Biochemist: The target is the trp operon repressor from Acinetobacter, and the binder is a 70-residue minibinder.
Target sequence: MDKTLAHDQLIARLCNIQDPKEMSWLLQQLLTQAEIEDVIDRVRIYTTLANTKSSQRDISKKLQVSITKVTRGAANLHNTEVNAYFSKHFELS
Starting binder sequence: NKIEEALSNPKFRFFYSLLVAIIDIARKAGYSDKEIDSAIDILMSFIAPFFDDDEIFEILYEDVFEYADQ

Structure prediction before any mutation:
Amino acid sequence: MDKTLAHDQLIARLCNIQDPKEMSWLLQQLLTQAEIEDVIDRVRIYTTLANTKSSQRDISKKLQVSITKVTRGAANLHNTEVNAYFSKHFELS
Amino acid sequence: NKIEEALSNPKFRFFYSLLVAIIDIARKAGYSDKEIDSAIDILMSFIAPFFDDDEIFEILYEDVFEYADQ
Repeated sequence: MDKTLAHDQLIARLCNIQDPKEMSWLLQQLLTQAEIEDVIDRVRIYTTLANTKSSQRDISKKLQVSITKVTRGAANLHNTEVNAYFSKHFELS
Repeated sequence: NKIEEALSNPKFRFFYSLLVAIIDIARKAGYSDKEIDSAIDILMSFIAPFFDDDEIFEILYEDVFEYADQ
């Protein structure tokens, strides 16, 4: 099974999962616990950066994540399309 | 020792010296501490891709803000 076929089948399956429990279960099979935690932290960082004007140091303290992760997240959100996505689809509360 | 590794890294030394110079220039020009902190955060976001080692980057970030907070 080549990488392109694996990629396309993975994306097709993810697009067709309707049950949040099944989605969570599949991601837990594909990712290590550390990778899952990193993804969750990235969502928390992007959502906070897109929806507040807090400094990077304040975000690092509030979320209890490394300043490096926050700074790299800020770099990615220089892309206005990424910023808009997290502003539109995610909420802090 | 990561601090010794950071201080020996040519990229670390270059960016630290550059950011210190920028801070010094901005202070002489009359920018507020808040304006300088915001500019440093922006600059650090552009500098981060030059570092593969997150610990070295974190030391840079902390050292620059320690200087800025003096």
Nothing here was measured in a lab: the structures are computed, and each mutation's effect is judged by how a structure prediction model scores the interface. The first mutation is E58D, in the binder's helix 4. How does it fare?

Structural biologist: The E58D mutant ranks far lower than the starting design, which stays the current lead. In the lead, the binder's Glu58 lies against the target's Ile67. Asp58 has no position the model is sure of. Asp carries the same charge on a shorter side chain, so lost reach is a plausible reason.

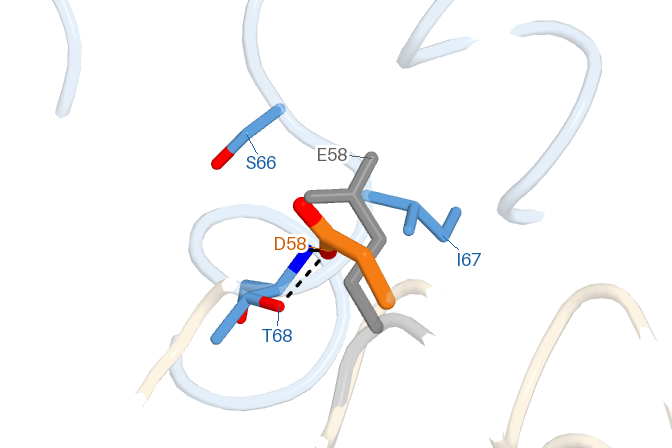
E58D, with the old side chain in gray, the new one in orange and the target's Ser66, Ile67 and Thr68 in blue. Dashes in these pictures mark polar contacts in a single prediction; a bond that most other predictions lack is treated as absent in the text.

Biochemist: Next is L7E, in helix 1 of the binder, again made on the starting design. What does swapping a greasy residue for a charged one do?

Structural biologist: Predicted binding is stronger, and the L7E mutant becomes the current lead. The contacts don't say why: neither Leu7 nor Glu7 holds a steady contact with the target. Whatever the gain comes from, it isn't a visible new interaction at the interface.

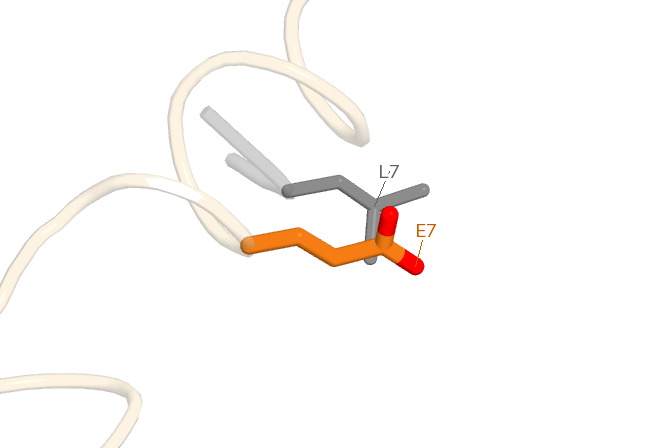
L7E, with no target residue close enough to be drawn.

Biochemist: With Glu7 in place, E58D comes up again. Does the new background change its effect?

Structural biologist: No, the mutant again ranks far lower, and the lead keeps Glu58. This time Asp58 does settle, forming hydrogen bonds to both the side chain and the backbone of the target's Thr68. What disappears is the contact with Ile67. The shorter side chain probably trades away a contact that matters more to the prediction than the new hydrogen bonds do.

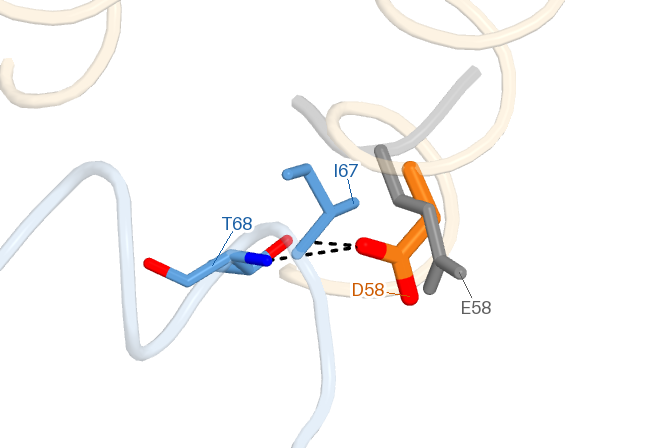
E58D on the lead carrying Glu7, with the target's Ile67 and Thr68.

Biochemist: Now helix 3 of the binder, with S45V. How does a small polar residue compare with a branched, greasy one?

Structural biologist: Predicted binding is weaker with Val45, so Ser45 stays. Ser45 touches the target's Ala74 and Ala75 and hydrogen-bonds to His78. Val45 still rests against Ala75 and His78, but its side chain can't form that hydrogen bond, which likely accounts for at least part of the drop.

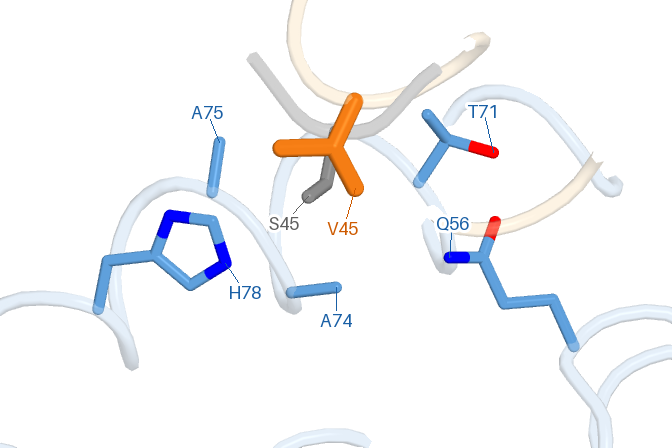
S45V, with the target's Gln56, Thr71, Ala74, Ala75 and His78.

Biochemist: One residue earlier in the same helix is Met44, and the mutation is M44Q. What happens?

Structural biologist: The mutant ranks far lower and is not carried forward. Met44 makes only a slight contact with the target's Thr71, and Gln44 has no reliable placement. Losing so small a contact hardly explains so large a fall. Gln is polar where Met is greasy, which may matter here, but the contacts can't confirm it.

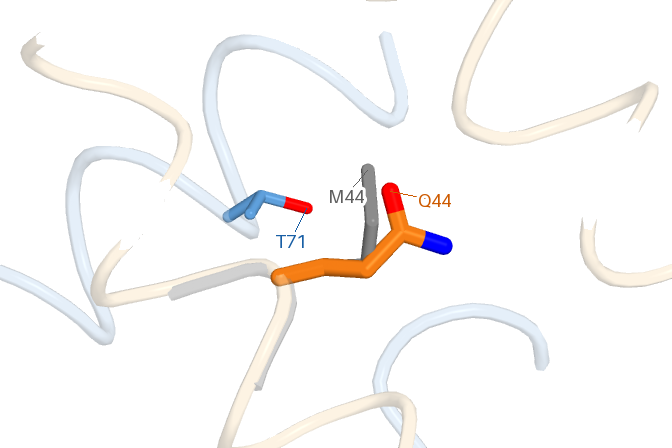
M44Q, with the target's Thr71.

Biochemist: D41E lengthens an acidic side chain in helix 3 without changing its charge. Does the extra length matter?

Structural biologist: It makes next to no difference to the ranking, so the current lead keeps Asp41. Asp41 sits against the target's Gln56, with hydrogen bonds running from the binder's backbone to Gln56 and from the Asp side chain to Gln56's backbone. Glu41 keeps all of that, and adds a contact with Ser55 and a salt bridge with Arg57. Elsewhere, the binder's Tyr61 gains contacts with Gln56 and Thr71. Extra contacts, then, don't always bring a better prediction.

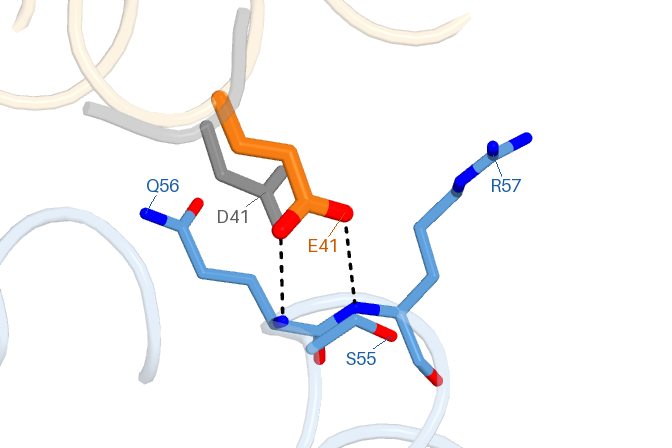
D41E, with the target's Ser55, Gln56 and Arg57.

Biochemist: Back at position 45, S45A simply removes the hydroxyl. What does that do?

Structural biologist: The S45A mutant ranks lower, and Ser45 remains in the lead. Ala45 still touches both Ala74 and Ala75 of the target, so the one listed loss is the hydrogen bond to His78. Val45 lost it too, which suggests the hydroxyl is worth keeping.

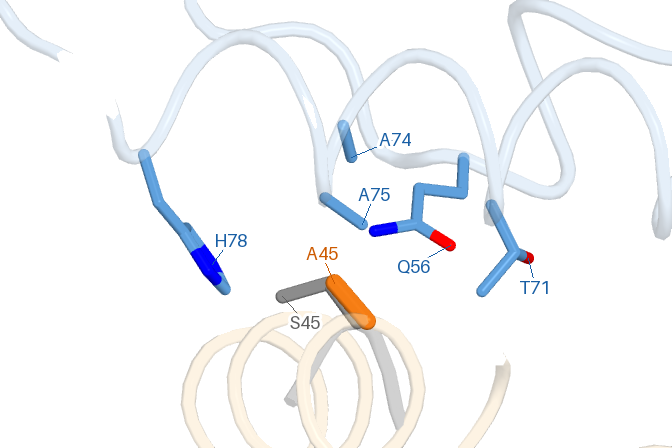
S45A, with the target's Gln56, Thr71, Ala74, Ala75 and His78.

Biochemist: D37E, also in helix 3, is another acid made longer. How does it compare?

Structural biologist: This one ranks higher, and the current lead now carries Glu37 as well as Glu7. Asp37 forms a salt bridge with the target's Arg57. Glu37 keeps that salt bridge and also reaches the target's Ser55. The longer side chain probably helps by adding contact without giving up the charge pairing.

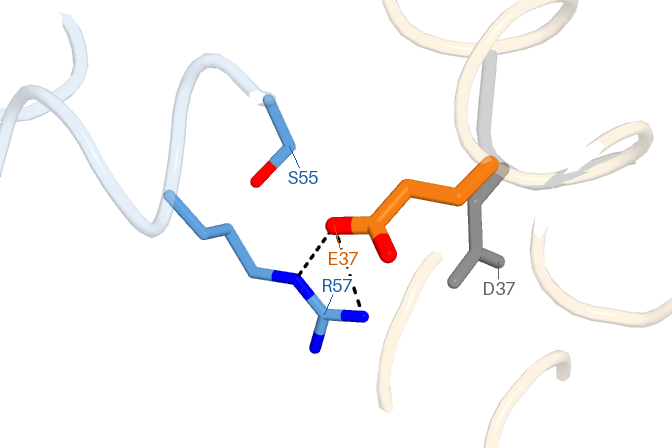
D37E, with the target's Ser55 and Arg57.

Biochemist: In helix 4, F57W swaps one aromatic residue for a larger one. Is there an effect?

Structural biologist: Predicted binding is weaker with Trp57, and the lead keeps Phe57. Both side chains lie against the target's Thr68 and Thr71, so the list of contacts doesn't explain the drop. Trp is bulkier, and may simply fit this spot less well.

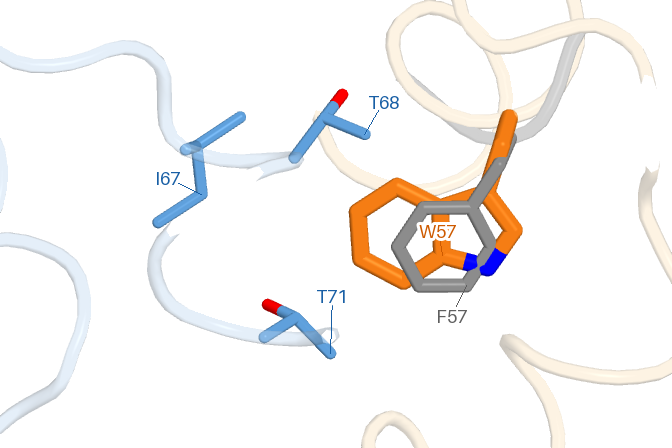
F57W, with the target's Ile67, Thr68 and Thr71.

Biochemist: E37Q keeps nearly the same size at position 37 but removes the charge. What follows?

Structural biologist: The mutant ranks far lower, so Glu37 stays. Gln37 has only a faint contact with the target's Arg57, while the salt bridge and the contact with Ser55 are both gone. An uncharged side chain can't form a salt bridge with Arg, which is the likeliest reason for the fall.

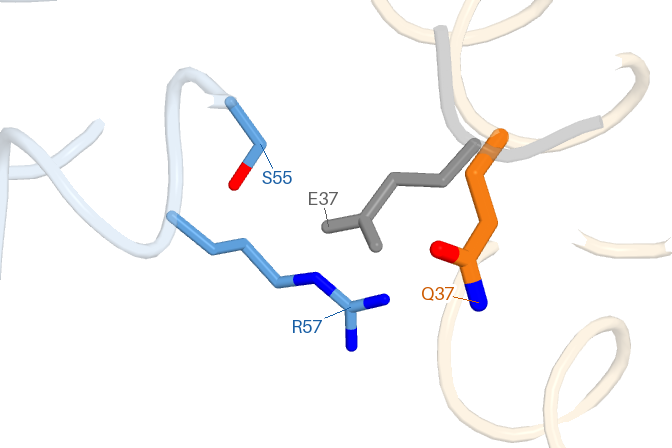
E37Q, with the target's Ser55 and Arg57.

Biochemist: Position 41 returns with D41L, a greasy residue in place of the acid. How does it do?

Structural biologist: Far worse in the ranking, and Asp41 is retained. Leu41 keeps the backbone hydrogen bond to Gln56 and touches Gln56 and Ile67, but the side chain's hydrogen bond to Gln56's backbone is lost. The surroundings shift too: the binder's Glu37 loses Ser55, Asp54 loses its contact with Thr68, and Glu58 moves from Ile67 to Thr68, while Pro49 gains Ala75. A greasy side chain can't replace the acid's hydrogen bond, and that may be what unsettles the rest.

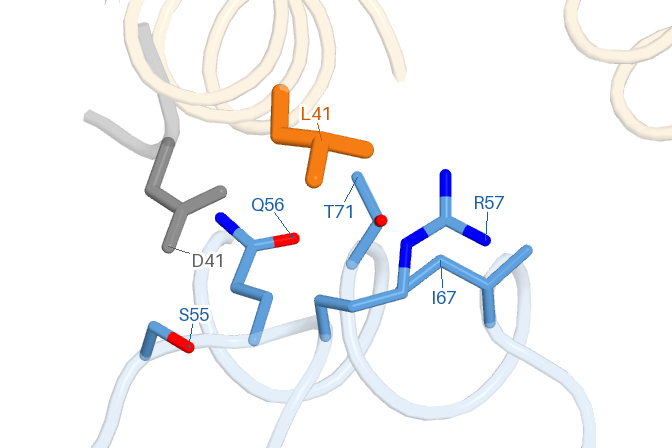
D41L, with the target's Ser55, Gln56, Arg57, Ile67 and Thr71.

Biochemist: D41N is a subtler change, close to Asp in shape but neutral. Is that enough to hold the site?

Structural biologist: Not in these predictions: the D41N mutant also ranks far lower and is dropped. The model gives Asn41 no dependable position, so there are no new contacts to compare. Since Asn is about the size of Asp, the missing negative charge is the natural suspect.

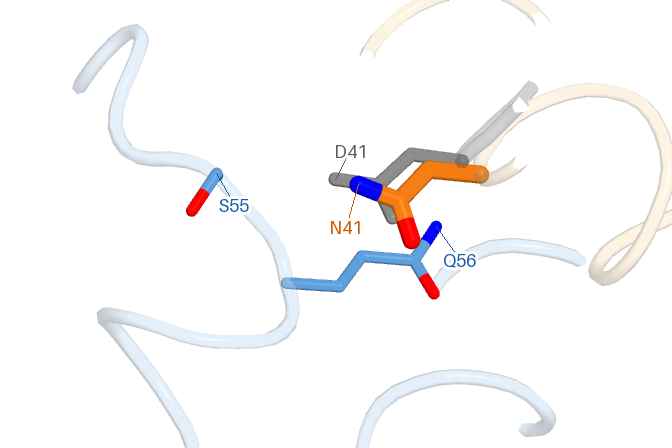
D41N, with the target's Ser55 and Gln56.

Biochemist: Moving to helix 4, D54H replaces an acid with a ring. What is the result?

Structural biologist: Predicted binding is weaker, and Asp54 stays. In the current lead, Asp54 touches the target's Thr68 and forms a salt bridge with Arg72. His54 touches both residues and gains a backbone hydrogen bond to Thr68, but the salt bridge is gone. His has no negative charge to offer Arg72, which probably outweighs the added contact.

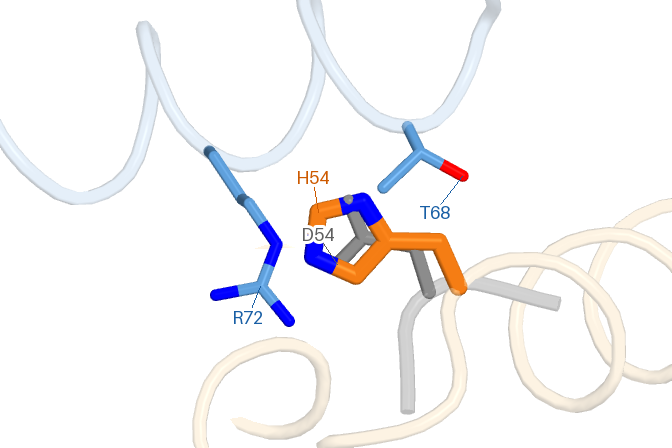
D54H, with the target's Thr68 and Arg72.

Biochemist: D54E keeps the charge there and adds length. Does that suit the site?

Structural biologist: The D54E mutant ranks lower as well, and the lead is unchanged. Glu54 keeps the salt bridge with Arg72 and the contact with Thr68, touches more of Arg72 and gains a backbone hydrogen bond to Thr68. However, the backbone hydrogen bond from the binder's Ala48 to Arg72 is lost. The longer acid may disturb that neighboring contact, so charge alone doesn't seem to be enough here.

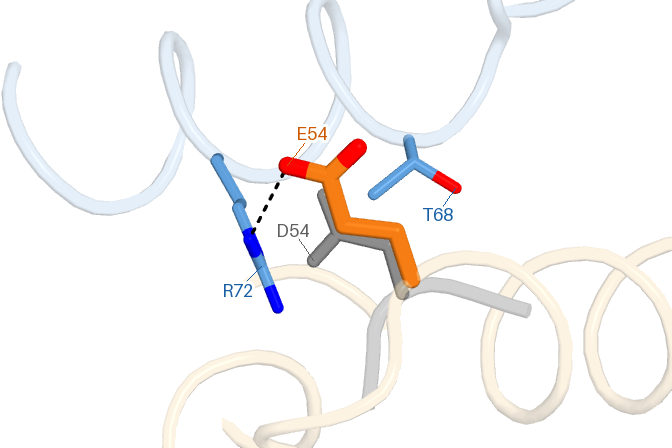
D54E, with the target's Thr68 and Arg72.

Biochemist: And D54Q, which is longer and also neutral?

Structural biologist: That mutant ranks far lower, so Asp54 is kept. Gln54 touches Thr68 and Arg72 and has the backbone hydrogen bond to Thr68, but it loses the salt bridge, and Ala48's hydrogen bond to Arg72 disappears too. It combines the charge loss seen with His54 and the neighbor's loss seen with Glu54, which fits the larger drop.

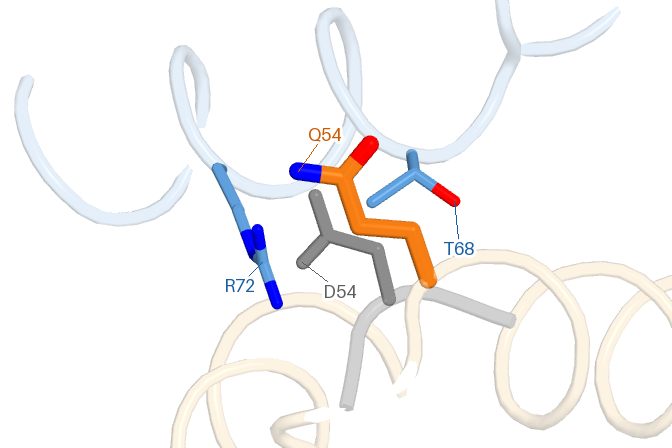
D54Q, with the target's Thr68 and Arg72.

Biochemist: E37K reverses the charge at position 37. What does the model make of it?

Structural biologist: It ranks the mutant far lower, and Glu37 remains. Lys37 has no well-defined placement, so neither the salt bridge with Arg57 nor the contact with Ser55 is seen. Lys and Arg are both positively charged, so repulsion is a reasonable explanation.

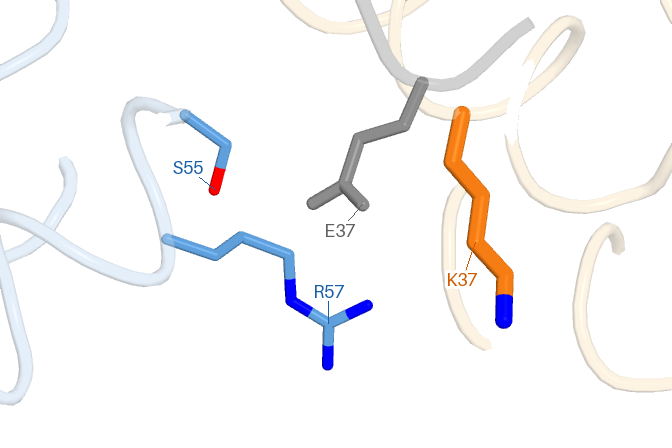
E37K, with the target's Ser55 and Arg57.

Biochemist: Position 58 once more, now with E58H. Can a ring stand in for Glu?

Structural biologist: Predicted binding is weaker, and Glu58 stays in the lead. His58 makes only marginal contact with the target's Ile67 and Thr68, whereas Glu58 lies firmly against Ile67. As with Asp58, the weakened hold on Ile67 is the likely cost.

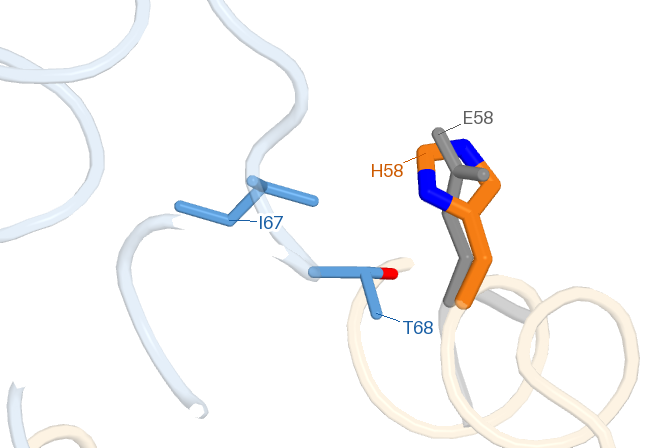
E58H, with the target's Ile67 and Thr68.

Biochemist: A48V puts a larger greasy side chain in helix 3. What does the extra bulk do?

Structural biologist: The A48V mutant ranks far higher and becomes the current lead, joining Glu7 and Glu37. Ala48 offers only a backbone hydrogen bond to the target's Arg72. Val48 keeps it and adds side-chain contacts with Thr71 and Arg72, while the binder's Ser45 gives up its contact with Ala75. The added greasy surface probably more than repays that small loss.

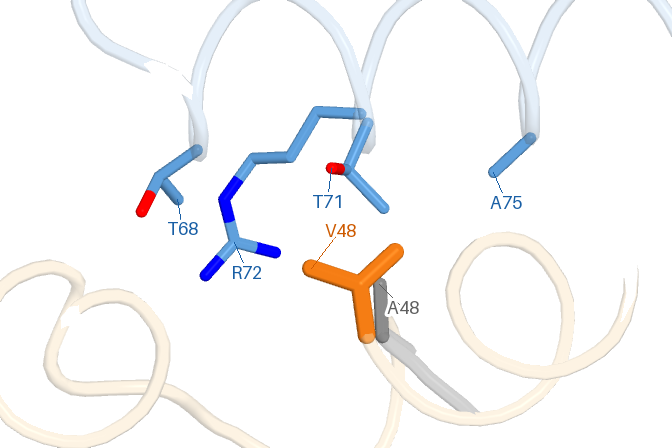
A48V, with the target's Thr68, Thr71, Arg72 and Ala75.

Biochemist: On this lead, D41S puts a small, neutral, polar residue at position 41. How does it rank?

Structural biologist: Far lower, so Asp41 stays. Ser41 keeps the backbone hydrogen bond to Gln56 and still touches that residue, but its side chain no longer bonds to Gln56's backbone. Glu37 loses Ser55, although Ser45 regains Ala75 and Tyr61 gains a hydrogen bond to Gln56. Ser is shorter than Asp and uncharged, and either difference could be to blame.

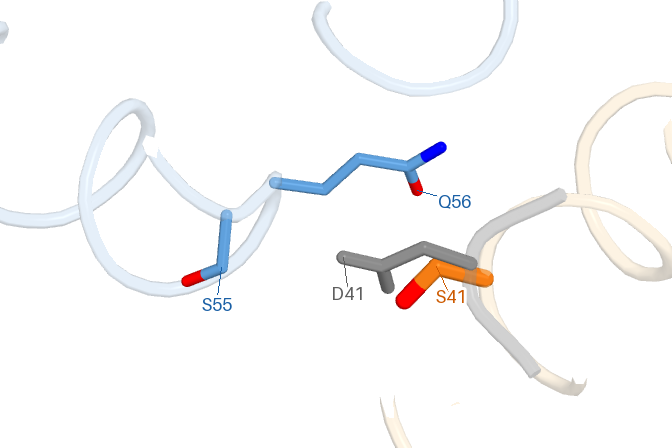
D41S, with the target's Ser55 and Gln56.

Biochemist: Which design comes out on top overall?

Structural biologist: The lead with L7E, D37E and A48V, which ranks far higher than the starting design. Its modelled interface is confident, though whether it binds in reality is unknown.
Final binder sequence: NKIEEAESNPKFRFFYSLLVAIIDIARKAGYSDKEIESAIDILMSFIVPFFDDDEIFEILYEDVFEYADQ

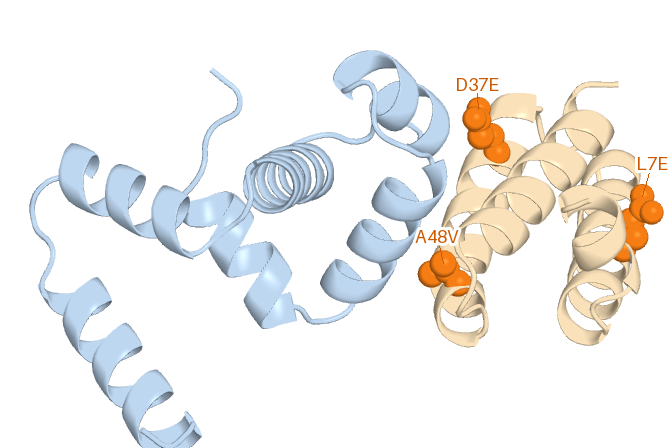
The whole final complex, with the target in pale blue, the binder in pale orange and the changed side chains Glu7, Glu37 and Val48 as orange spheres.

Biochemist: So what does this target want from a binder?

Structural biologist: The predictions favor acids placed to meet its arginines. Position 37 wants a negative charge for Arg57, with Glu preferred to Asp; neutral Gln and positive Lys both fare badly. Position 54 wants Asp facing Arg72, since a longer acid, a neutral residue and His all rank lower. Position 41 wants an acid beside Gln56, and Asp and Glu serve about equally well, while Leu, Asn and Ser do not.

Between these charges, the surface calls for close-fitting side chains. Val at 48 is favored over Ala, against Thr71 and Arg72. Phe at 57 is favored over Trp, against Thr68 and Thr71. Ser at 45 seems to earn its place through its hydrogen bond to His78, which neither Ala nor Val can make. Glu at 58 is favored for its contact with Ile67, which Asp and His lose or weaken. Met at 44 is favored over Gln, for reasons the contacts leave unclear.

What to avoid, then, is removing or reversing the acidic charges, or assuming that more contacts mean a better design: D41E gains several and ranks no higher, and D54E gains some and ranks lower. The benefit of Glu7 also remains unexplained, so it is better read as a feature of this binder than as a rule about the target.